The starting design was a 93-residue helical minibinder set against LolB, an outer-membrane lipoprotein from Uliginosibacterium. All structures and outcomes here were computed, and none was measured.

Target sequence: MKRFLLALITLLLTACANTPPAPQEIPPRPVRDSVQKFALSGRVAIDQGKSANNVRIMWEHNRDSDSLGFASPLGNMLAELQSSPKGARWISADGELYEARTADRLMTRFTDTPVPLDALSQWVLGRLSAQASEIRRDAQGRLLDALDQGWAVRITGYESEQANALPRTLEVEQPGLRLKLVIEEWFI

Starting design: SEDRRERFFRRFRRLVERFRRDFEIAMDSLFREFFREFARIFEDARDDDLSRDELEERLSDFFEKAERHLERQFRWHAKLFRLRVTELLKLNR

A model of the two together, with the target as the first chain:
């Protein structure tokens, strides 16, 4: 199977080399609050004062589990974070493994103020917890910014003007940490 | 219909070309890093006067790690391609 797939990919790449790119359509989106599962790809900029890191991200979110892949700007896979009710794993490109009970506990190895993964999964959809405050919305009721769970949350762009359009640019911030996610592709 | 089939194949070809370009860029970068690490192993062997057994161990470790990197690199690009094809199938309905 692996050899057949590799041969097929090689053949397809050769046969399709001359096709020009074209703009992609954005399909109609479901009602925002009905989205339970998603995948996305894009870029993350993490600013921690004197340091800033830029990575590409591929995130698959299912109700209670997440898989986040991180790659360099040139597309070299760096690490993967896997999280489920059974625990969390961080796996580097060369196979080093770190485990913890949750993704948030894993991330405390790298930052004192990890972005909560469950909250982030809602913020990327333009949703907030019941305790959110200072909420601003546009004329179509879409989130512009809020304070939620101790974070300043801002959405500066949506994929279209439609009311159910998904966010394209999300910023979250606490003192000492700013994260900017540019979502290039949604897979719903 | 024939129009739907033609539109699908045109869009599919664009996805394959995007995969090809992105994979080539990533592989060029990765192989440059592999070459630098490979060169460092031989430089260390010269500078530290490594035995043949020590050099062979270093090379074996290097190739094992390189193989895992290549597998993970391919998986990253293949997963993104699969997601894009799945989305294309939704648009073709």
């Amino acid at each position: 199977m692996k050899r057949f797939l590799l041969a097929l990919i090689t053949l397809l790449l050769t046969a399709c080399a001359n096709t020009p790119p074209a703009p992609q359509e954005i399909p109609p989106r479901p009602v925002r609050d009905s989205v339970q599962k998603f995948a996305l790809s894009g870029r993350v900029a993490i600013d921690q004062g004197k340091s800033a890191n830029n990575v590409r991200i591929m995130w698959e979110h299912n109700r209670d589990s997440d898989s986040l892949g991180f790659a360099s700007p040139l597309g070299n896979m760096l690490a993967e974070l896997q999280s489920s009710p059974k625990g969390a794993r961080w796996i580097s490109a060369d196979g080093e493994l770190y485990e913890a009970r949750t993704a948030d506990r894993l991330m405390t190895r790298f930052t004192d103020t990890p972005v909560p993964l469950d909250a982030l999964s809602q913020w990327v959809l333009g949703r907030l917890s019941a305790q959110a405050s200072e909420i601003r919305r546009d004329a179509q009721g879409r989130l512009l910014d809020a304070l939620d769970q101790g974070w300043a949350v801002r959405i500066t762009g949506y994929e279209s003007e439609q009311a159910n359009a998904l966010p394209r640019t999300l910023e979250v911030e606490q003192p000492g940490l700013r994260l900017k996610l540019v979502i290039e592709e949604w897979f719903i | 219909s024939e129009d739907r089939r033609e539109r699908f194949f045109r869009r599919f070809r664009r996805l394959v070309e995007r995969f090809r370009r992105d994979f080539e860029i990533a592989m060029d970068s990765l192989f440059r890093e592999f070459f630098r690490e490979f060169a460092r192993i031989f430089e260390d062997a010269r500078d530290d006067d490594l035995s043949r057994d020590e050099l062979e161990e270093r090379l074996s470790d290097f190739f094992e790690k390189a193989e895992r990197h290549l597998e993970r690199q391919f998986r990253w690009h293949a997963k993104l391609f699969r997601l894009r094809v799945t989305e294309l199938l939704k648009l073709n309905r």

The binder's second helix lay across the target's β-strands, with Trp76, Leu80 and Leu83 gathered around target Met58. Binder Lys79 and Arg84 flanked them, forming salt bridges to target Glu60 and Glu185. The first helix ran past the target's N-terminal stretch and its loop from Leu74 to Met77.

Round 1 changed binder phenylalanine 74 to valine, at a second-helix position with no stable target contact. In silico, affinity was essentially unaltered. Valine made no lasting contact either, which probably explains the indifference, and the starting design remained the parent sequence.

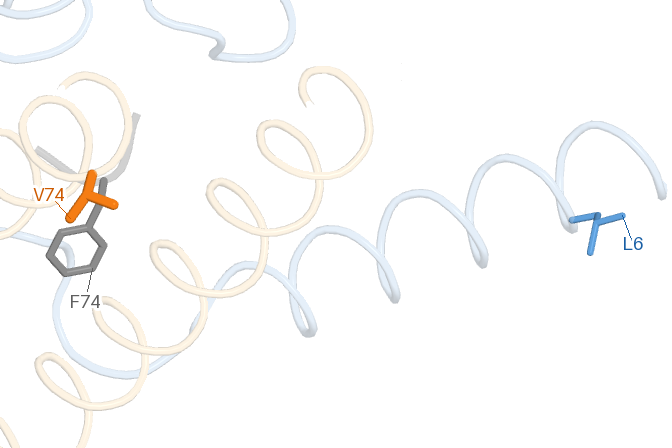
Phenylalanine 74 to valine near target Leu6, with the old side chain gray, the new one orange and the target blue. Each close-up shows one of several predicted models, with close polar atoms joined by dashes; the text counts only contacts that most of the models share.

Round 2 combined phenylalanine 19 to leucine, leucine 80 to glutamine, arginine 84 to glutamine and leucine 91 to phenylalanine. Phe19 had no steady partner, Leu80 touched target Met58 and Phe187, Arg84 met target Glu185 and Phe187, and Leu91 lay on target Pro27. Predicted binding was far weaker than in the parent sequence. The pose shifted, Gln80 lost target Phe187, and neutral Gln84 could not keep the salt bridge. Either loss could have contributed.

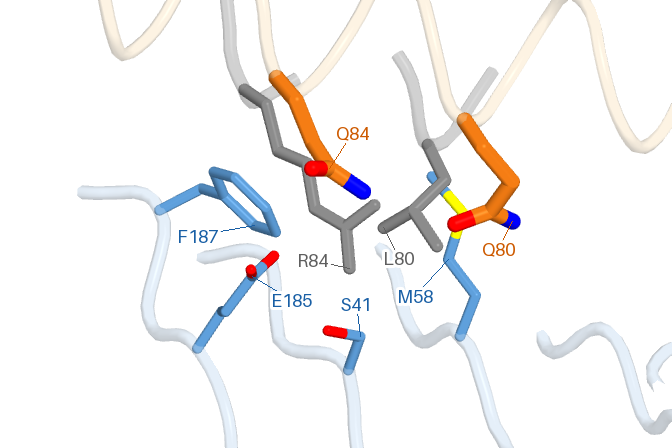
Arginine 84 to glutamine and leucine 80 to glutamine, with target Ser41, Met58, Glu185 and Phe187.

Round 3 took arginine 72 to alanine, shortening a side chain that rested on target Ala93. The predicted outcome was no real change in affinity. Alanine still reached that residue and also touched target Met77, so the charged tip seemed dispensable. The parent sequence was kept.

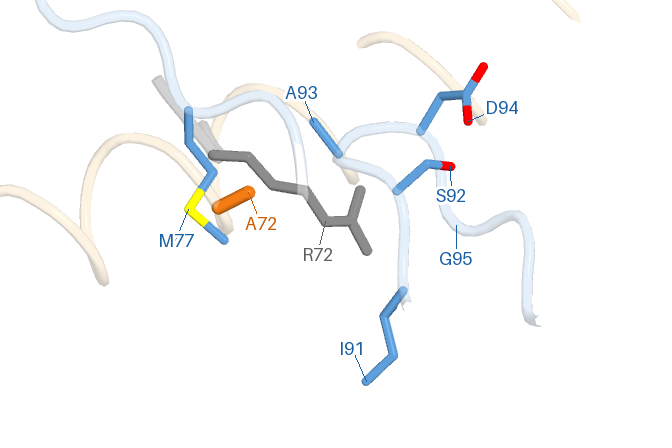
Arginine 72 to alanine, beside target Met77 and Ile91 through Gly95.

Round 4 changed alanine 26 to serine, where the first helix met target Gly75. Modeling suggested that the binder gained affinity. Serine kept the same contact, while new hydrogen bonds joined binder Glu33 to target Asn76 and binder His69 to the backbone of target Met77. The benefit may therefore have been indirect, through better seating against this loop. This variant became the parent sequence.

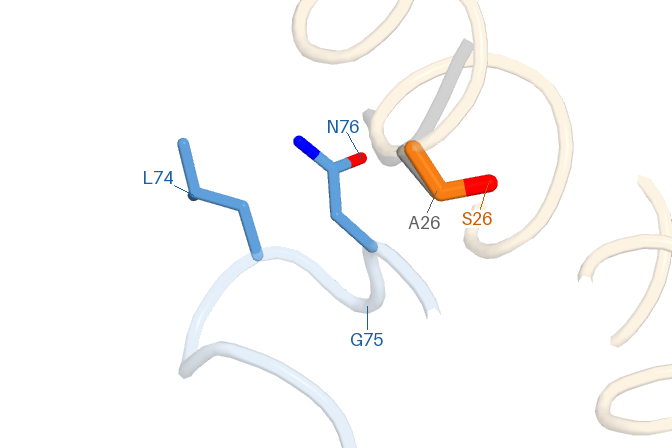
Alanine 26 to serine, with target Leu74, Gly75 and Asn76.

Round 5 brought arginine 11 to methionine, glutamate 17 to glycine, alanine 78 to glycine and arginine 84 to lysine. Of these, only Arg84 consistently touched the target in the parent sequence, at Glu185 and Phe187. In silico, the set lowered affinity and was dropped. Lysine preserved those contacts, but binder Arg18 lost its salt bridge to target Glu185. The glycines may also have loosened the helices.

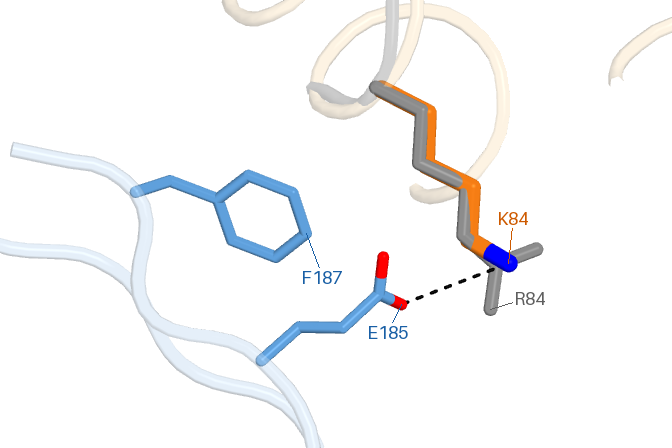
Arginine 84 to lysine, with target Glu185 and Phe187.

Round 6 tried arginine 14 to leucine, isoleucine 25 to phenylalanine, glutamine 73 to tryptophan and leucine 80 to arginine. Arg14 had no steady contact. The others lay against the target, Ile25 at Leu74, Gln73 hydrogen-bonded to Asn76 and the Met77 backbone, and Leu80 at Met58 and Phe187. The variant's computed binding was much weaker, and it could not be placed reliably. Bulk at the loop and charge on a hydrophobic patch were both plausible, unseparated causes.

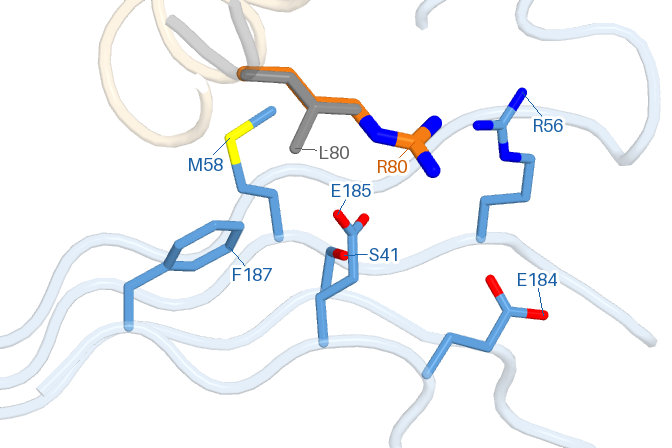
Leucine 80 to arginine, overlaid on the earlier pose, with target Arg56, Met58, Glu185 and Phe187.

Round 7 changed arginine 68 to lysine, next to target Asp94. The prediction was for about the same affinity. Lysine kept both the contact and the positive charge, apparently an even trade, and the parent sequence stood.

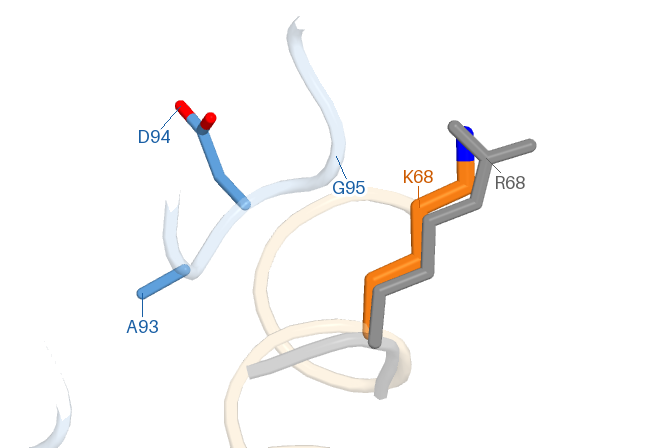
Arginine 68 to lysine, with target Ala93, Asp94 and Gly95.

Round 8 combined arginine 18 to tyrosine, serine 26 to glycine, tryptophan 76 to phenylalanine and glutamate 87 to arginine. Arg18 had paired with target Glu185, Ser26 touched target Gly75, Trp76 spread over target strand residues including Arg56 and Met58, and Glu87 lay on target Phe187. Modeling indicated a gain in affinity, and all four mutations entered the parent sequence.

Tyr18 now lay along target Asn18 to Pro21, and Gly26 made a backbone-to-backbone hydrogen bond with target Leu74. Phe76 covered a smaller patch, target Met58, Gly69, Ala71 and Met77. Arg87 formed a salt bridge with target Glu185 and bonded to the target's Trp186 backbone, while binder Asp22 paired with target Arg56. Replacing an acid with a base near a target glutamate made chemical sense, but no single mutation could be credited.

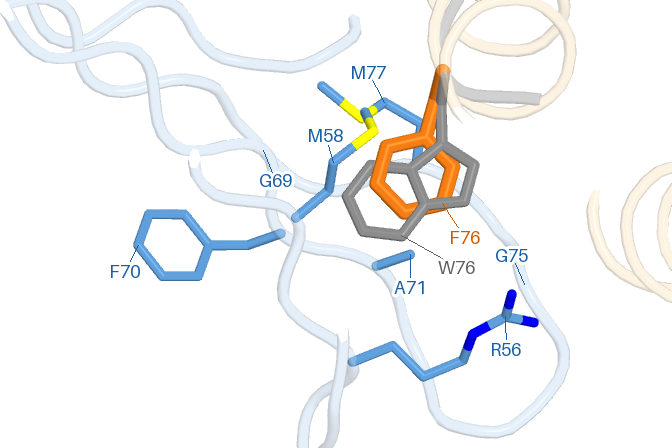
Tryptophan 76 to phenylalanine, with target Arg56, Met58, Gly69, Ala71 and Met77.

Round 9 changed leucine 83 to methionine, at a position nestled against target Ala39, Met58 and Phe187. In silico, affinity held level. Methionine traded target Ala39 for Glu60 but kept the other partners, suggesting that a flexible hydrophobic chain could also fit. Leucine was retained.

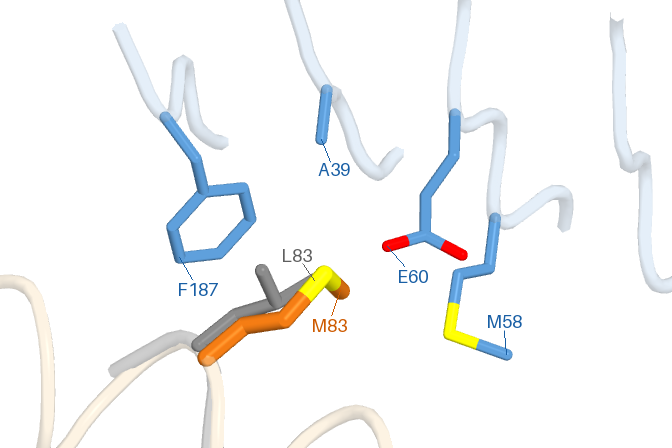
Leucine 83 to methionine, with target Ala39, Met58, Glu60 and Phe187.

Round 10 took phenylalanine 76 to isoleucine, replacing the ring that covered target Met58, Gly69, Ala71 and Met77. This variant was predicted to bind more weakly than the parent sequence. Isoleucine touched only Met77 and Glu80 on the target. Glycine and alanine leave a shallow floor on a sheet, which a flat ring probably fills better than a short, branched chain.

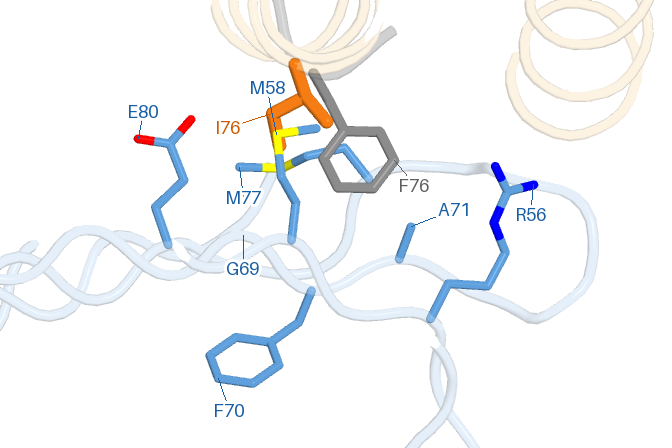
Phenylalanine 76 to isoleucine, with target Met58, Gly69, Ala71, Met77 and Glu80.

Round 11 joined tyrosine 18 to phenylalanine, lysine 65 to methionine, glutamine 73 to glutamate and leucine 83 to alanine. On the target, these residues respectively met Asn18 to Pro21, Asp94, the Gly75 and Met77 backbone, and the patch around Met58. The predicted outcome was a large loss of affinity, with no trustworthy pose. Glutamate cannot donate hydrogen bonds as glutamine does, and alanine would leave a gap, though neither was tested alone.

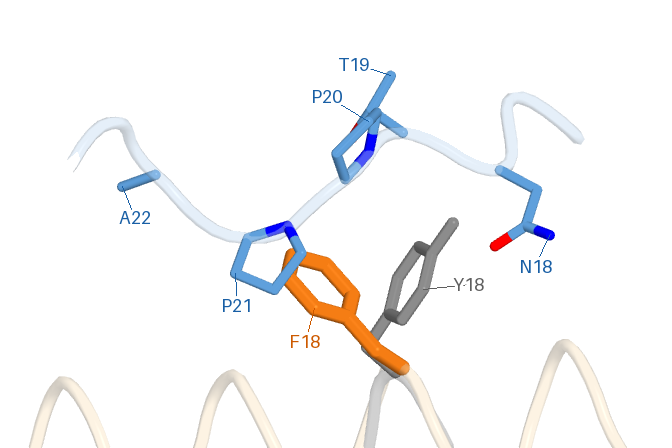
Tyrosine 18 to phenylalanine, overlaid on the earlier pose, with target Asn18 through Ala22.

Round 12 made arginine 21 to isoleucine, glutamate 33 to glutamine, glutamine 73 to leucine and phenylalanine 76 to serine. Arg21 had hydrogen-bonded to target Ala17 and Asn18, Glu33 to target Asn76, and Gln73 to the loop backbone, while Phe76 covered the sheet. Modeling suggested a steep fall in affinity. The binder moved, Ile21 found no stable partner, and the other new side chains only grazed the target. Losing polar anchors and the ring together was probably too much.

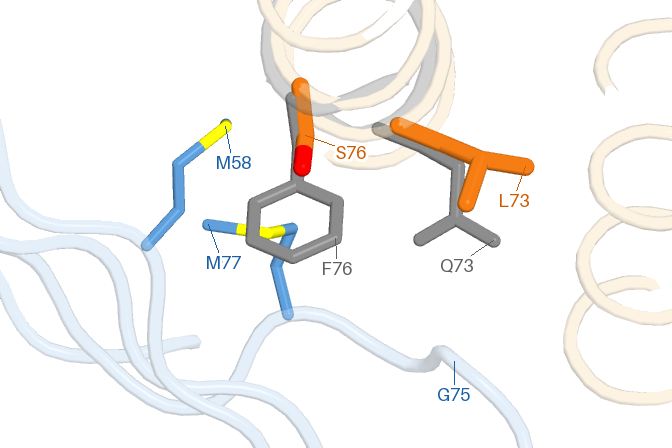
Phenylalanine 76 to serine and glutamine 73 to leucine, with the old binder overlaid on the new pose, beside target Met58, Gly75 and Met77.

Round 13 changed isoleucine 25 to tryptophan, enlarging a side chain that leaned on target Leu74. In silico, affinity scarcely moved. The indole lay against target Ala17 and Asn18 instead, apparently exchanging one contact patch for another, and the mutation was not carried forward.

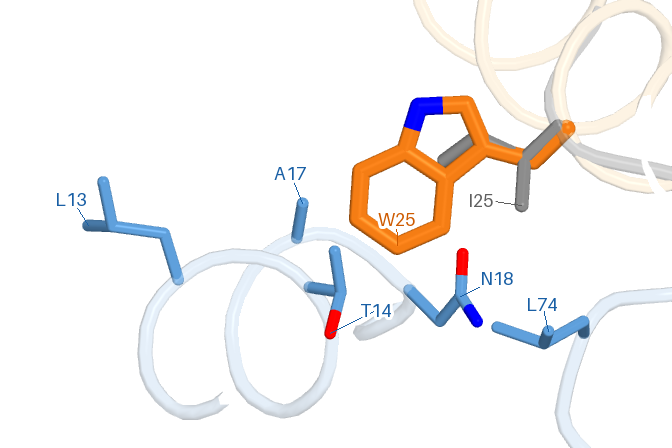
Isoleucine 25 to tryptophan, with target Leu13, Thr14, Ala17, Asn18 and Leu74.

Round 14 took lysine 90 to arginine, at a hydrogen bond to the backbone of the target's C-terminal Ile188. Modeled binding was about as strong as in the parent sequence, which stayed. Arginine made the same bond, so either donor seemed adequate.

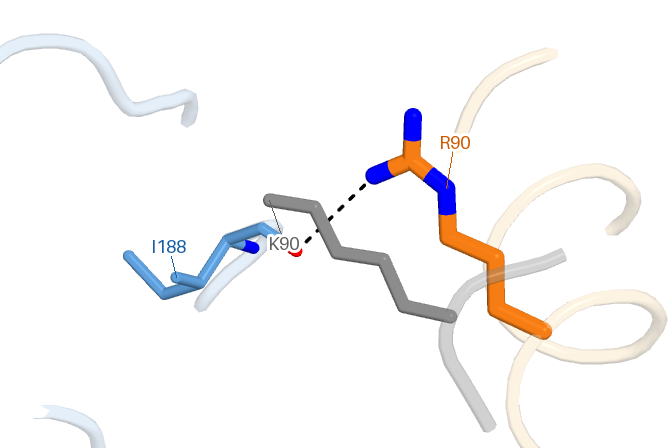
Lysine 90 to arginine, with target Ile188.

Round 15 changed leucine 83 to isoleucine, again at the patch of target Ala39, Met58 and Phe187. The prediction was a large loss of affinity. Isoleucine touched target Glu60 but lost Met58, and farther off, binder Leu15 and Tyr18 lost contacts with the target's N-terminal stretch. Since methionine had been tolerated, branching next to the backbone was the likely problem.

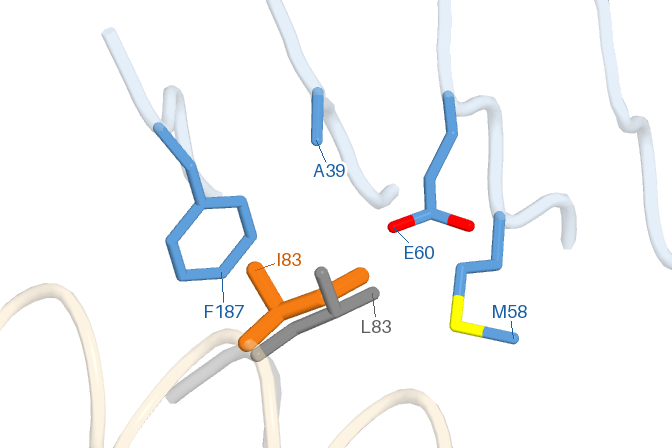
Leucine 83 to isoleucine, with the old binder overlaid on the new pose, beside target Ala39, Met58, Glu60 and Phe187.

Round 16 made the opposite swap elsewhere, isoleucine 25 to leucine, beside target Leu74. Modeling suggested that the binder retained its affinity. Leucine turned to target Asn18, and, as with tryptophan, the choice of partner seemed to matter little. The parent sequence was unchanged.

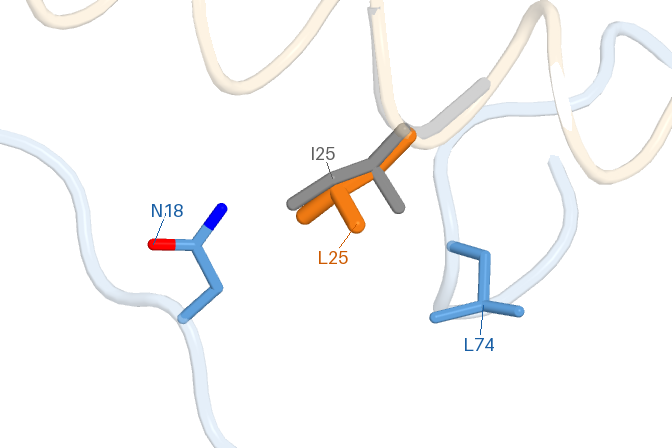
Isoleucine 25 to leucine, with target Asn18 and Leu74.

Round 17 combined leucine 15 to arginine, leucine 30 to glutamine, leucine 83 to glutamate and leucine 91 to phenylalanine. These leucines had touched target Pro21, Asn76, the Met58 patch and Pro27, respectively. In silico, the set lowered affinity. Arg15 kept its contact and Gln30 hydrogen-bonded to target Asn76, but Phe91 lost its partner. Glu83 kept leucine's contacts while bringing a negative charge close to target Glu60, and that repulsion may have contributed.

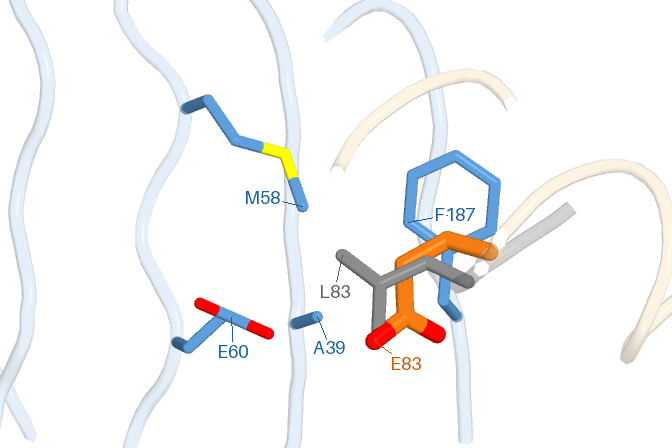
Leucine 83 to glutamate, with target Ala39, Met58, Glu60 and Phe187.

The best design was thus the round 8 variant, carrying Tyr18, Gly26, Phe76 and Arg87. It had a confidently modeled interface and was predicted to bind far better than the starting design.

Final design: SEDRRERFFRRFRRLVEYFRRDFEIGMDSLFREFFREFARIFEDARDDDLSRDELEERLSDFFEKAERHLERQFRFHAKLFRLRVTRLLKLNR

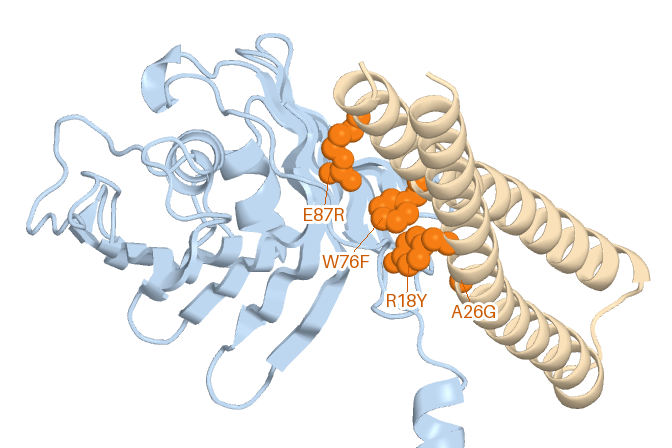
The final complex, with the target pale blue, the binder pale orange and side chains that differ from the start as orange spheres.

For this target, the predictions favor a hydrophobic core around its Met58, built from an aromatic ring at binder position 76, leucine at 80, and leucine or methionine at 83. Around that, the favored design places basic residues at 79, 84 and 87, facing target Glu60 and Glu185. It holds the target's Leu74 to Met77 loop with hydrogen bonds from binder Gln73 and Gly26, and lays binder Tyr18 along the N-terminal stretch, although these preferences rest on grouped mutations. Binder positions 25, 68, 72, 74 and 90 tolerated the single substitutions tried. The predictions argue most directly against isoleucine at 76 or 83 and, more tentatively, against polar or charged residues in the core and any replacement of Gln73.